# Designing an antibody Fv against a Bacillales transcriptional repressor

Target sequence (residues cited without a prefix): MVLAELKQKERARIIDFSDVNELVQRRLIQLGMKEDDEICVKRKLPFGGPFMFESGGQCLGIRLGEAKKIRIEKL

Starting Fv (heavy chain H: and light chain L:, each numbered sequentially): VH: QVQLQQSGAELVKPGASVKLSCKASGYKTFKFDINWVRQRPEQGLEWIGWIILLNGQTQYNEKFKGKATLTTDTSSSTAYMQLSRLTSEDSAVYFCARLGTAKDENYWGQGTLVTVSA VL: DIVMTQSPATLSVTPGDRVSLSCRASQSVRNNLHWYQQKSHESPRLLIKYATTLVSGIPSRFSGSGSGSDFTLSINSVEPEDVGVYYCQNKINRVLTFGAGTKLELK

Predicted complex (target, then binder):
Amino acid sequence: MVLAELKQKERARIIDFSDVNELVQRRLIQLGMKEDDEICVKRKLPFGGPFMFESGGQCLGIRLGEAKKIRIEKL
Amino acid sequence: QVQLQQSGAELVKPGASVKLSCKASGYKTFKFDINWVRQRPEQGLEWIGWIILLNGQTQYNEKFKGKATLTTDTSSSTAYMQLSRLTSEDSAVYFCARLGTAKDENYWGQGTLVTVSA
Amino acid sequence: DIVMTQSPATLSVTPGDRVSLSCRASQSVRNNLHWYQQKSHESPRLLIKYATTLVSGIPSRFSGSGSGSDFTLSINSVEPEDVGVYYCQNKINRVLTFGAGTKLELK
């Protein structure tokens, strides 16, 4: 499944985010995101707004289009 | 094909330091952590810490802070662990490993024997 | 700081026995519990991920159960090649913890 499908307060593991835009990948890695991290969705803003999730104790925001490219495994 | 190749056995004196290496090959990305695990003779596995190859970010087991220092050389895809102020209790096999739980992301190096002897 | 307690410390078995190995966490790890096998003079290998999922290539006689803080690795018919040490491992808040291991040996 992909991050965009994860419901608020559900937890998952990051499998792969290699399909994300390369600049977005670099920013996510700089913020401490890595494969096999546990994540939790905090907010899904309406009308295609930012997808907000927690990873490694930090809250991260990405566009919905990029959230569709992050492969996860629901916990 | 992915591999984690570790440096050779070390024989060192008490009080010295040693730097172990773990070279990653066959990977397309470096967005994962390399973990270091100690196994003393006839004892269990002890997690030491991890380091992300791409950017050198680390996490340590509190027990090993001050004993182990993890670094990377991104250009050679190599992770390093320096063990300092060695005592006989540091004599062990040291593994590097990718401890992923997604499909095909769990790989261990062959281990490096460190012997601390007067 | 999560403590992983494995029991028994040693389990002596006869080939064909059904065995169960226990792993208990000091607090809930949800399903973030993995089982490793280490044979003599080898690196560990992953058997079970996320408490219950058999890793590809691992024999179907191995199974995992449990969630939260109480977990079991089962071997429904032990074979001589299963001799070794079995470790549980969790990862919470980017910190990894191994149990002390259960040694499986033949009578």

All structures and binding changes below were predicted by computation, and none was checked experimentally.

## 1. Candidate H:G100Y/H:A102N

With H:G100Y/H:A102N in CDR-H3, predicted affinity increased greatly, and this candidate became the current lead. Where glycine had only grazed D36, H:Y100 packed against E35 and hydrogen-bonded to the I15 backbone. H:N102 lay against I15, as alanine had. The pose also shifted, bringing H:F30 onto helix residues E22, Q25 and R26, so the gain may have extended beyond the mutated loop.

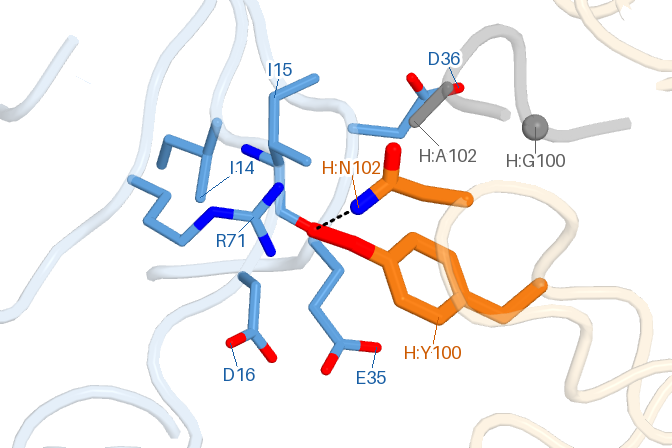
H:G100Y and H:A102N near I15, E35 and D36, with old side chains gray, new ones orange and target residues blue. Throughout, dashed lines are the polar contacts of just the one model drawn; the text goes by what most predictions agree on, which may be fewer bonds.

## 2. Candidate H:I52Q/H:K103R/L:N32W

H:I52Q/H:K103R/L:N32W outperformed the current lead in silico and replaced it. H:R103 kept lysine's salt bridge to D16 and added one to D19, plausibly because its broad guanidinium group could span the acids. Formerly marginal positions also engaged: H:Q52 in CDR-H2 packed on I29, and L:W32 in CDR-L1 on R13 and L75. Their separate contributions were unresolved.

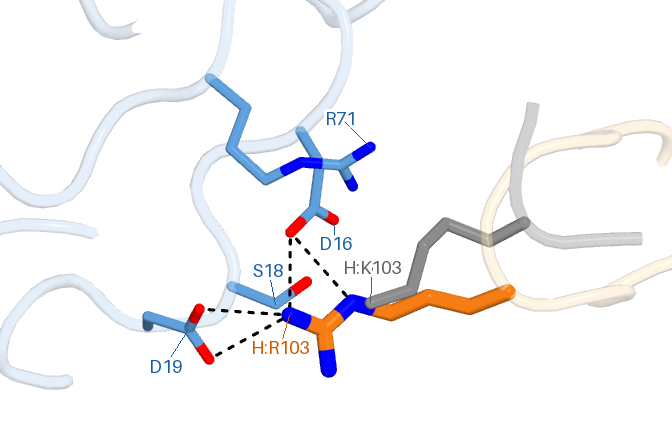
H:K103R with D16, S18, D19 and R71.

## 3. Candidate H:L54F/H:R103L

H:L54F/H:R103L was predicted to bind far more weakly and was discarded. No reliable pose emerged, so the new contacts were unknown. Leucine could not have reproduced the H:R103 salt bridges, and phenylalanine may have fitted poorly where H:L54 had met R26, I29 and Q30.

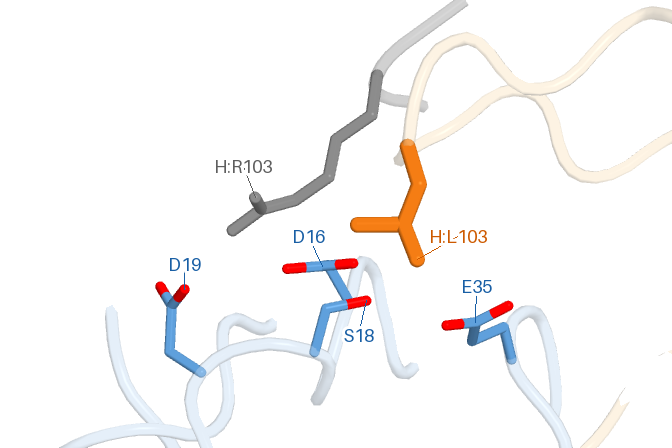
H:R103L laid onto the earlier design's pose, near D16, S18, D19 and E35.

## 4. Candidate H:T58S/H:T101S

H:T58S/H:T101S left predicted affinity essentially unchanged, and the current lead stayed. Neither position held a persistent target contact before or after, so trimming their methyl groups probably mattered little. Nearby, D36 exchanged its salt bridge with L:K91 for a hydrogen bond with L:Y50.

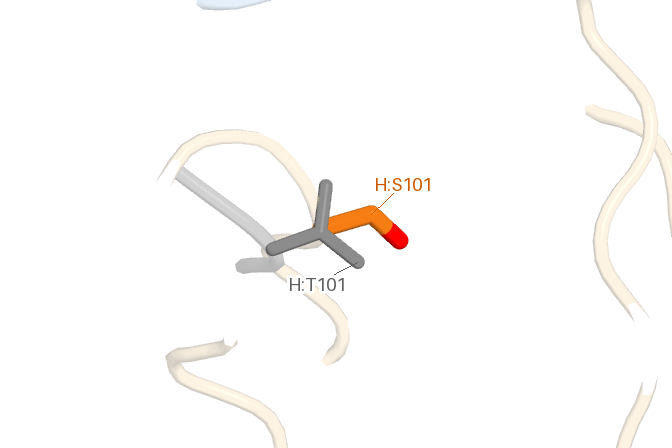
H:T101S, with no target residue close enough to be drawn.

## 5. Candidate H:F30G/H:D33L/L:R94M

Under H:F30G/H:D33L/L:R94M, the modelled interface deteriorated, and the mutations were dropped. In CDR-H1, glycine gave up the packing on E22, R26 and I29, and leucine lost the K34 salt bridge. In CDR-L3, L:M94 lay along K34, E35 and D36 but lacked arginine's bonds to D37 and the G32 backbone. New salt bridges from H:K28 and H:K31 to E22 apparently did not compensate.

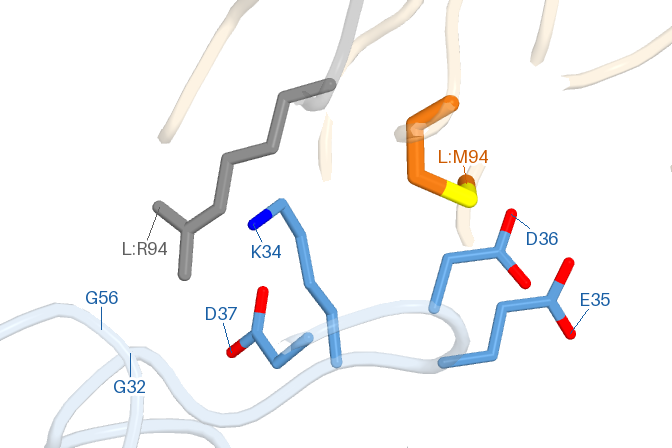
L:R94M with G32, K34, E35, D36 and D37.

## 6. Candidate H:K28N/H:T101S/H:D104G

H:K28N/H:T101S/H:D104G performed about as well as the current lead in silico and was not adopted. H:K28 had only brushed S18, E22 and Q25, and asparagine made no lasting contact. H:S101 just reached E35, while heavy position 104 stayed unengaged. Gains and losses around E35 and D36 seemed to balance.

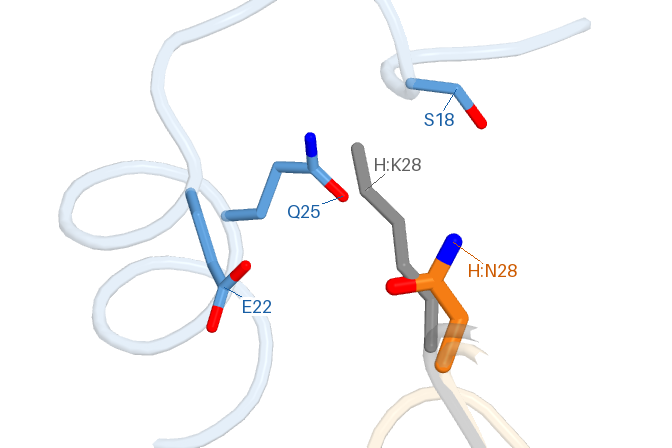
H:K28N near S18, E22 and Q25.

## 7. Candidate H:K28N/H:T101S/L:K91H

H:K28N/H:T101S/L:K91H was predicted to bind more tightly and became the current lead. In CDR-L3, L:H91 replaced lysine's salt bridge to D36 with a hydrogen bond. H:S101 and H:N102 now hydrogen-bonded to E35, while H:R98 lost its salt bridge there and H:Y100 lost its contacts with I15 and E35. H:N28 remained unengaged.

Comparison with candidate 6 pointed toward L:K91H, perhaps because histidine accommodated this rearranged polar network. However, that candidate had also carried H:D104G, so histidine's effect was not isolated.

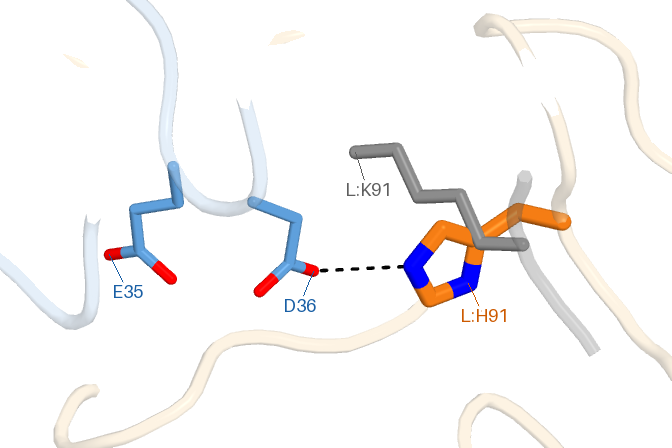
L:K91H beside E35 and D36.

## 8. Candidate L:W32Q/L:Y50F/L:R94L

L:W32Q/L:Y50F/L:R94L lowered predicted affinity sharply and was set aside. Glutamine lost tryptophan's packing on R13 and scarcely reached D36. In CDR-L2, phenylalanine lacked the hydroxyl for bonding to D36 and disengaged. L:L94 still touched K34 but lost the bonds to G32 and D37. Together, these losses probably loosened the light chain's grip.

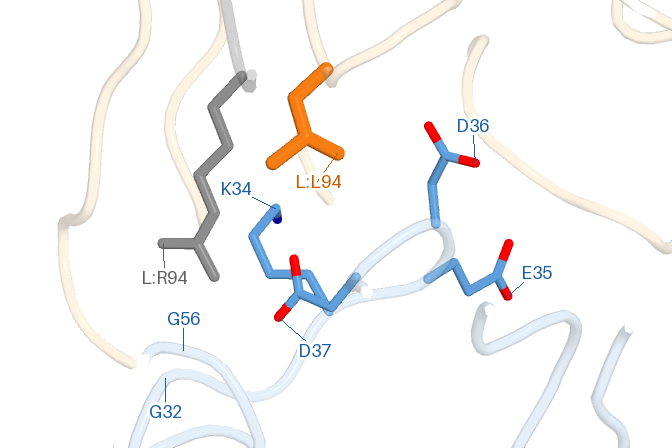
L:R94L with G32, K34, D36 and D37.

## 9. Candidate H:F30Q/H:R103N

H:F30Q/H:R103N underperformed badly in silico, leaving the current lead in place. H:F30 had covered E22, Q25, R26 and I29, whereas glutamine only skimmed R26. H:N103 hydrogen-bonded to D16 and R71 but could form no salt bridges. Removing the like-charge pairing with R71 apparently counted for less than the lost packing and attraction.

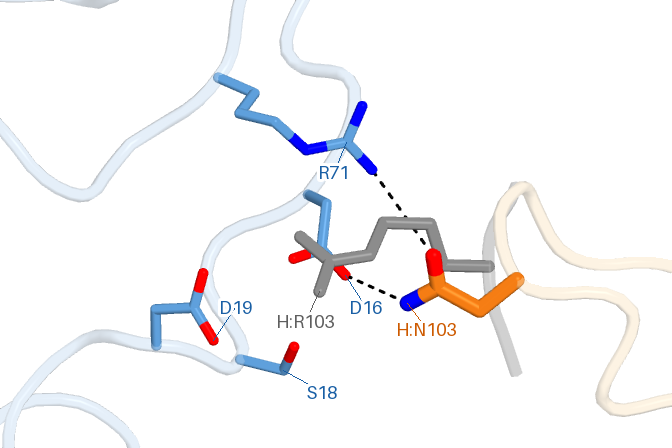
H:R103N among D16, S18, D19 and R71.

## 10. Candidate H:F30Y/H:N102Y/H:R103M

Predicted affinity decreased with H:F30Y/H:N102Y/H:R103M, which was not kept. H:Y30 preserved packing on R26 and I29 and hydrogen-bonded to E22. H:Y102 packed on I15 and D16 and kept the backbone bond to E35, but lost asparagine's other hydrogen bonds. H:M103 had no stable contact. The CDR-H3 losses were the likelier cause.

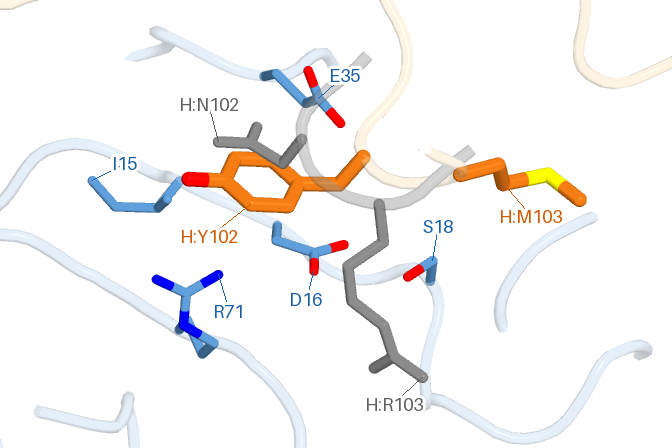
H:N102Y and H:R103M near I15, D16, E35 and R71, with the old binder laid onto the new pose.

## 11. Candidate H:F30S/L:Y50N

H:F30S/L:Y50N made the modelled interface deteriorate severely and was rejected. Serine offered a hydrogen bond to R26 in place of broad helix packing. L:N50 lost tyrosine's hold on D36 and only grazed R13. Small polar groups seemed poor substitutes for these rings, even though H:K31 gained helix contacts.

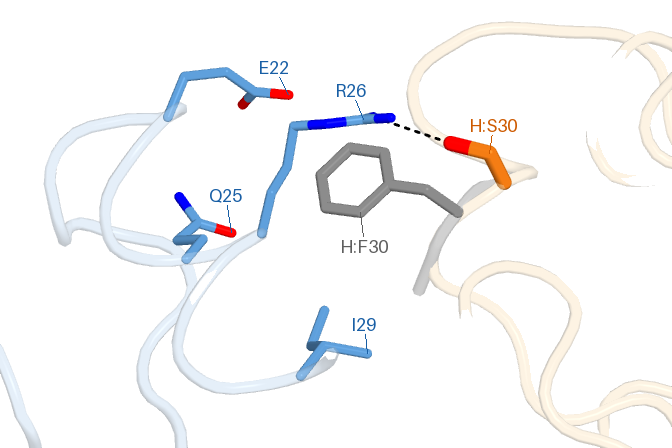
H:F30S beside E22, Q25, R26 and I29.

## 12. Candidate H:L54W/H:N55L/L:R94Q

For H:L54W/H:N55L/L:R94Q, much weaker binding was predicted, so the current lead stood. Tryptophan touched the same helix residues as leucine, so its bulk reached nothing new. H:L55 packed on I29 and Q30 but lost asparagine's hydrogen bond to the I29 backbone. L:Q94 reduced the D37 salt bridge to a hydrogen bond and released G32. Packing apparently could not replace these polar anchors.

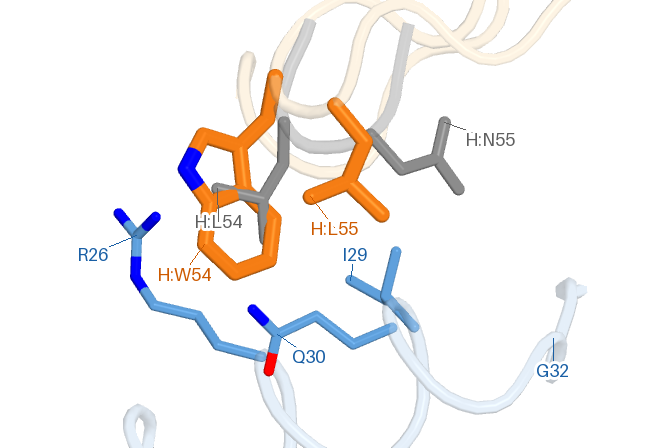
H:L54W and H:N55L with R26, I29, Q30 and G32.

## 13. Candidate H:F30L/H:S101L/H:N102H

H:F30L/H:S101L/H:N102H brought a large decrease in predicted affinity and was abandoned. The pose shifted, and H:L30 was left with only a glancing contact to R26. H:L101 and H:H102 both disengaged, giving up hydrogen bonds to I15, E35 and D36. The larger side chains may not have fitted where serine and asparagine had.

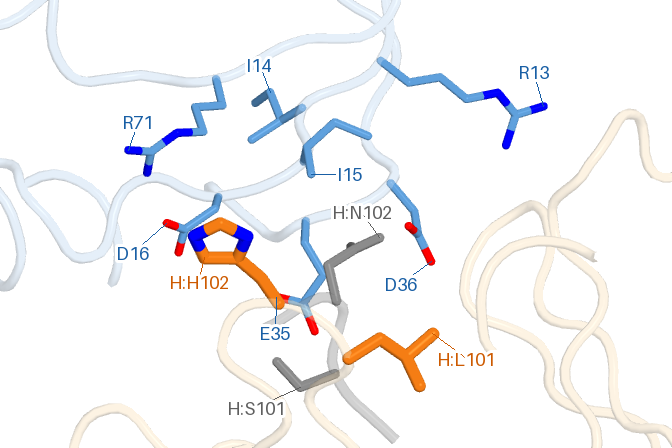
H:S101L and H:N102H near I15, D16, E35 and D36.

## 14. Candidate H:R103M/L:R30P

H:R103M/L:R30P underperformed in silico and was not carried forward. Methionine packed on D16, F17 and E35 but forfeited the salt bridges to D16 and D19. L:R30 had only brushed L75, and proline made no steady contact. The lost charge at heavy position 103 was therefore the likelier cause, although proline could also have altered CDR-L1.

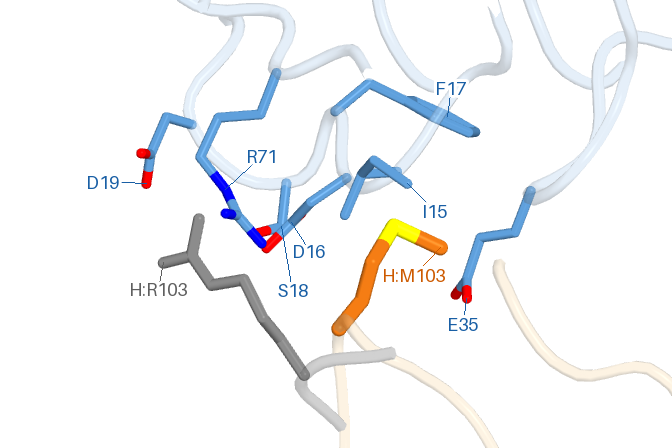
H:R103M with D16, F17, D19, E35 and R71.

## 15. Candidate H:Q52L/H:S101T/H:R103L

With H:Q52L/H:S101T/H:R103L, the modelled interface deteriorated markedly, and the current lead was retained. H:L52 still packed on I29, but neighboring H:N55 lost its helix contacts. H:T101 did not keep serine's bond to E35, and H:L103 touched D16 without any salt bridge. Lost polar interactions again offered a plausible explanation.

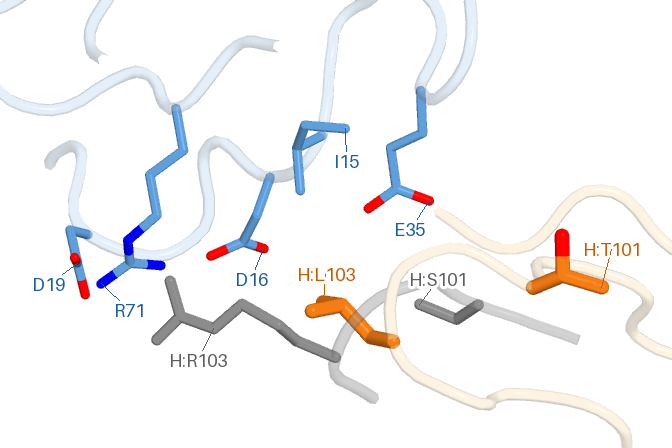
H:S101T and H:R103L near D16, D19, E35 and R71.

## 16. Candidate H:D33T/H:N55D/L:Y50K

H:D33T/H:N55D/L:Y50K was predicted to bind far more weakly and was dropped. The complex could not be modelled with confidence, so any explanation was tentative. Threonine removed the charge that had paired with K34, aspartate lacked asparagine's donor for the I29 backbone, and lysine removed the ring that had rested on D36.

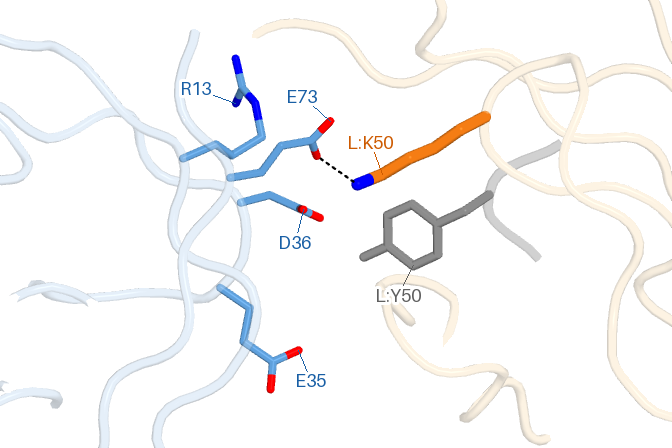
L:Y50K near R13, E35, D36 and E73.

## 17. Candidate H:N102Y/H:R103W/L:Y50W

H:N102Y/H:R103W/L:Y50W underperformed by a wide margin in silico and was not adopted. H:Y102 kept only the packing on I15. H:W103 touched R71 and hydrogen-bonded to D16 but made no salt bridges, while L:W50 rested on R13 instead of bonding to D36. Aromatic bulk seemed unable to replace polar pairing with these acids.

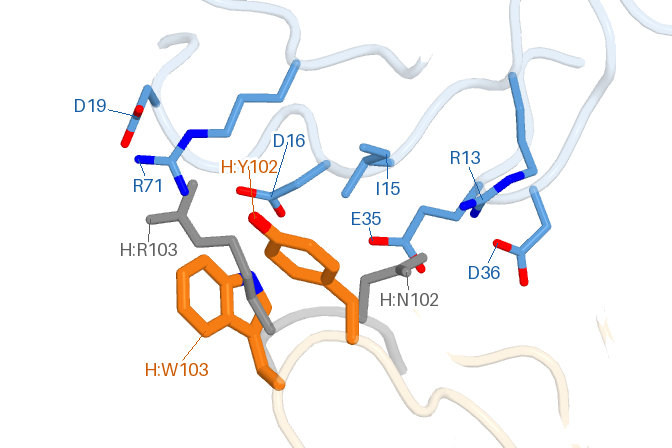
H:N102Y and H:R103W with I15, D16, D19, E35 and D36.

## What the predictions favored

Candidate 7 was the best overall, with a confidently modelled interface and far higher predicted affinity than the starting Fv. It carried H:K28N/H:I52Q/H:G100Y/H:T101S/H:A102N/H:K103R/L:N32W/L:K91H.

Final sequence: VH: QVQLQQSGAELVKPGASVKLSCKASGYNTFKFDINWVRQRPEQGLEWIGWIQLLNGQTQYNEKFKGKATLTTDTSSSTAYMQLSRLTSEDSAVYFCARLYSNRDENYWGQGTLVTVSA VL: DIVMTQSPATLSVTPGDRVSLSCRASQSVRNWLHWYQQKSHESPRLLIKYATTLVSGIPSRFSGSGSGSDFTLSINSVEPEDVGVYYCQNHINRVLTFGAGTKLELK

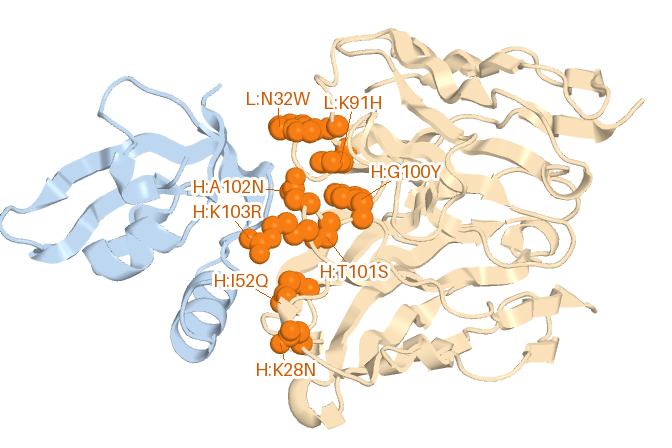
The final complex, with the target pale blue, the binder pale orange and side chains that differ from the start as orange spheres.

Because mutations always came in groups, the preferences at individual positions remained inferences. On the target's helix, the predictions favored packing: an aromatic ring at H:F30 across E22, Q25, R26 and I29, supported by H:Q52 and H:L54, with H:N55 hydrogen-bonding to the I29 backbone.

Around E35 and D36, they favored neutral hydrogen-bonding groups: compact H:S101 and H:N102 in CDR-H3, with L:Y50 and L:H91 on D36 and the L:W32 ring against R13 and D36. Complementary charges completed the interface, pairing H:R103 with D16 and D19, L:R94 with D37, and H:D33 with K34.

The changes to avoid, by these predictions, were neutralizing those charges, removing the ring at H:F30, replacing L:Y50, and trading the small hydrogen-bonding residues for bulkier or hydrophobic ones. Every candidate that replaced H:R103 underperformed in silico, even when the new side chain still packed against the target.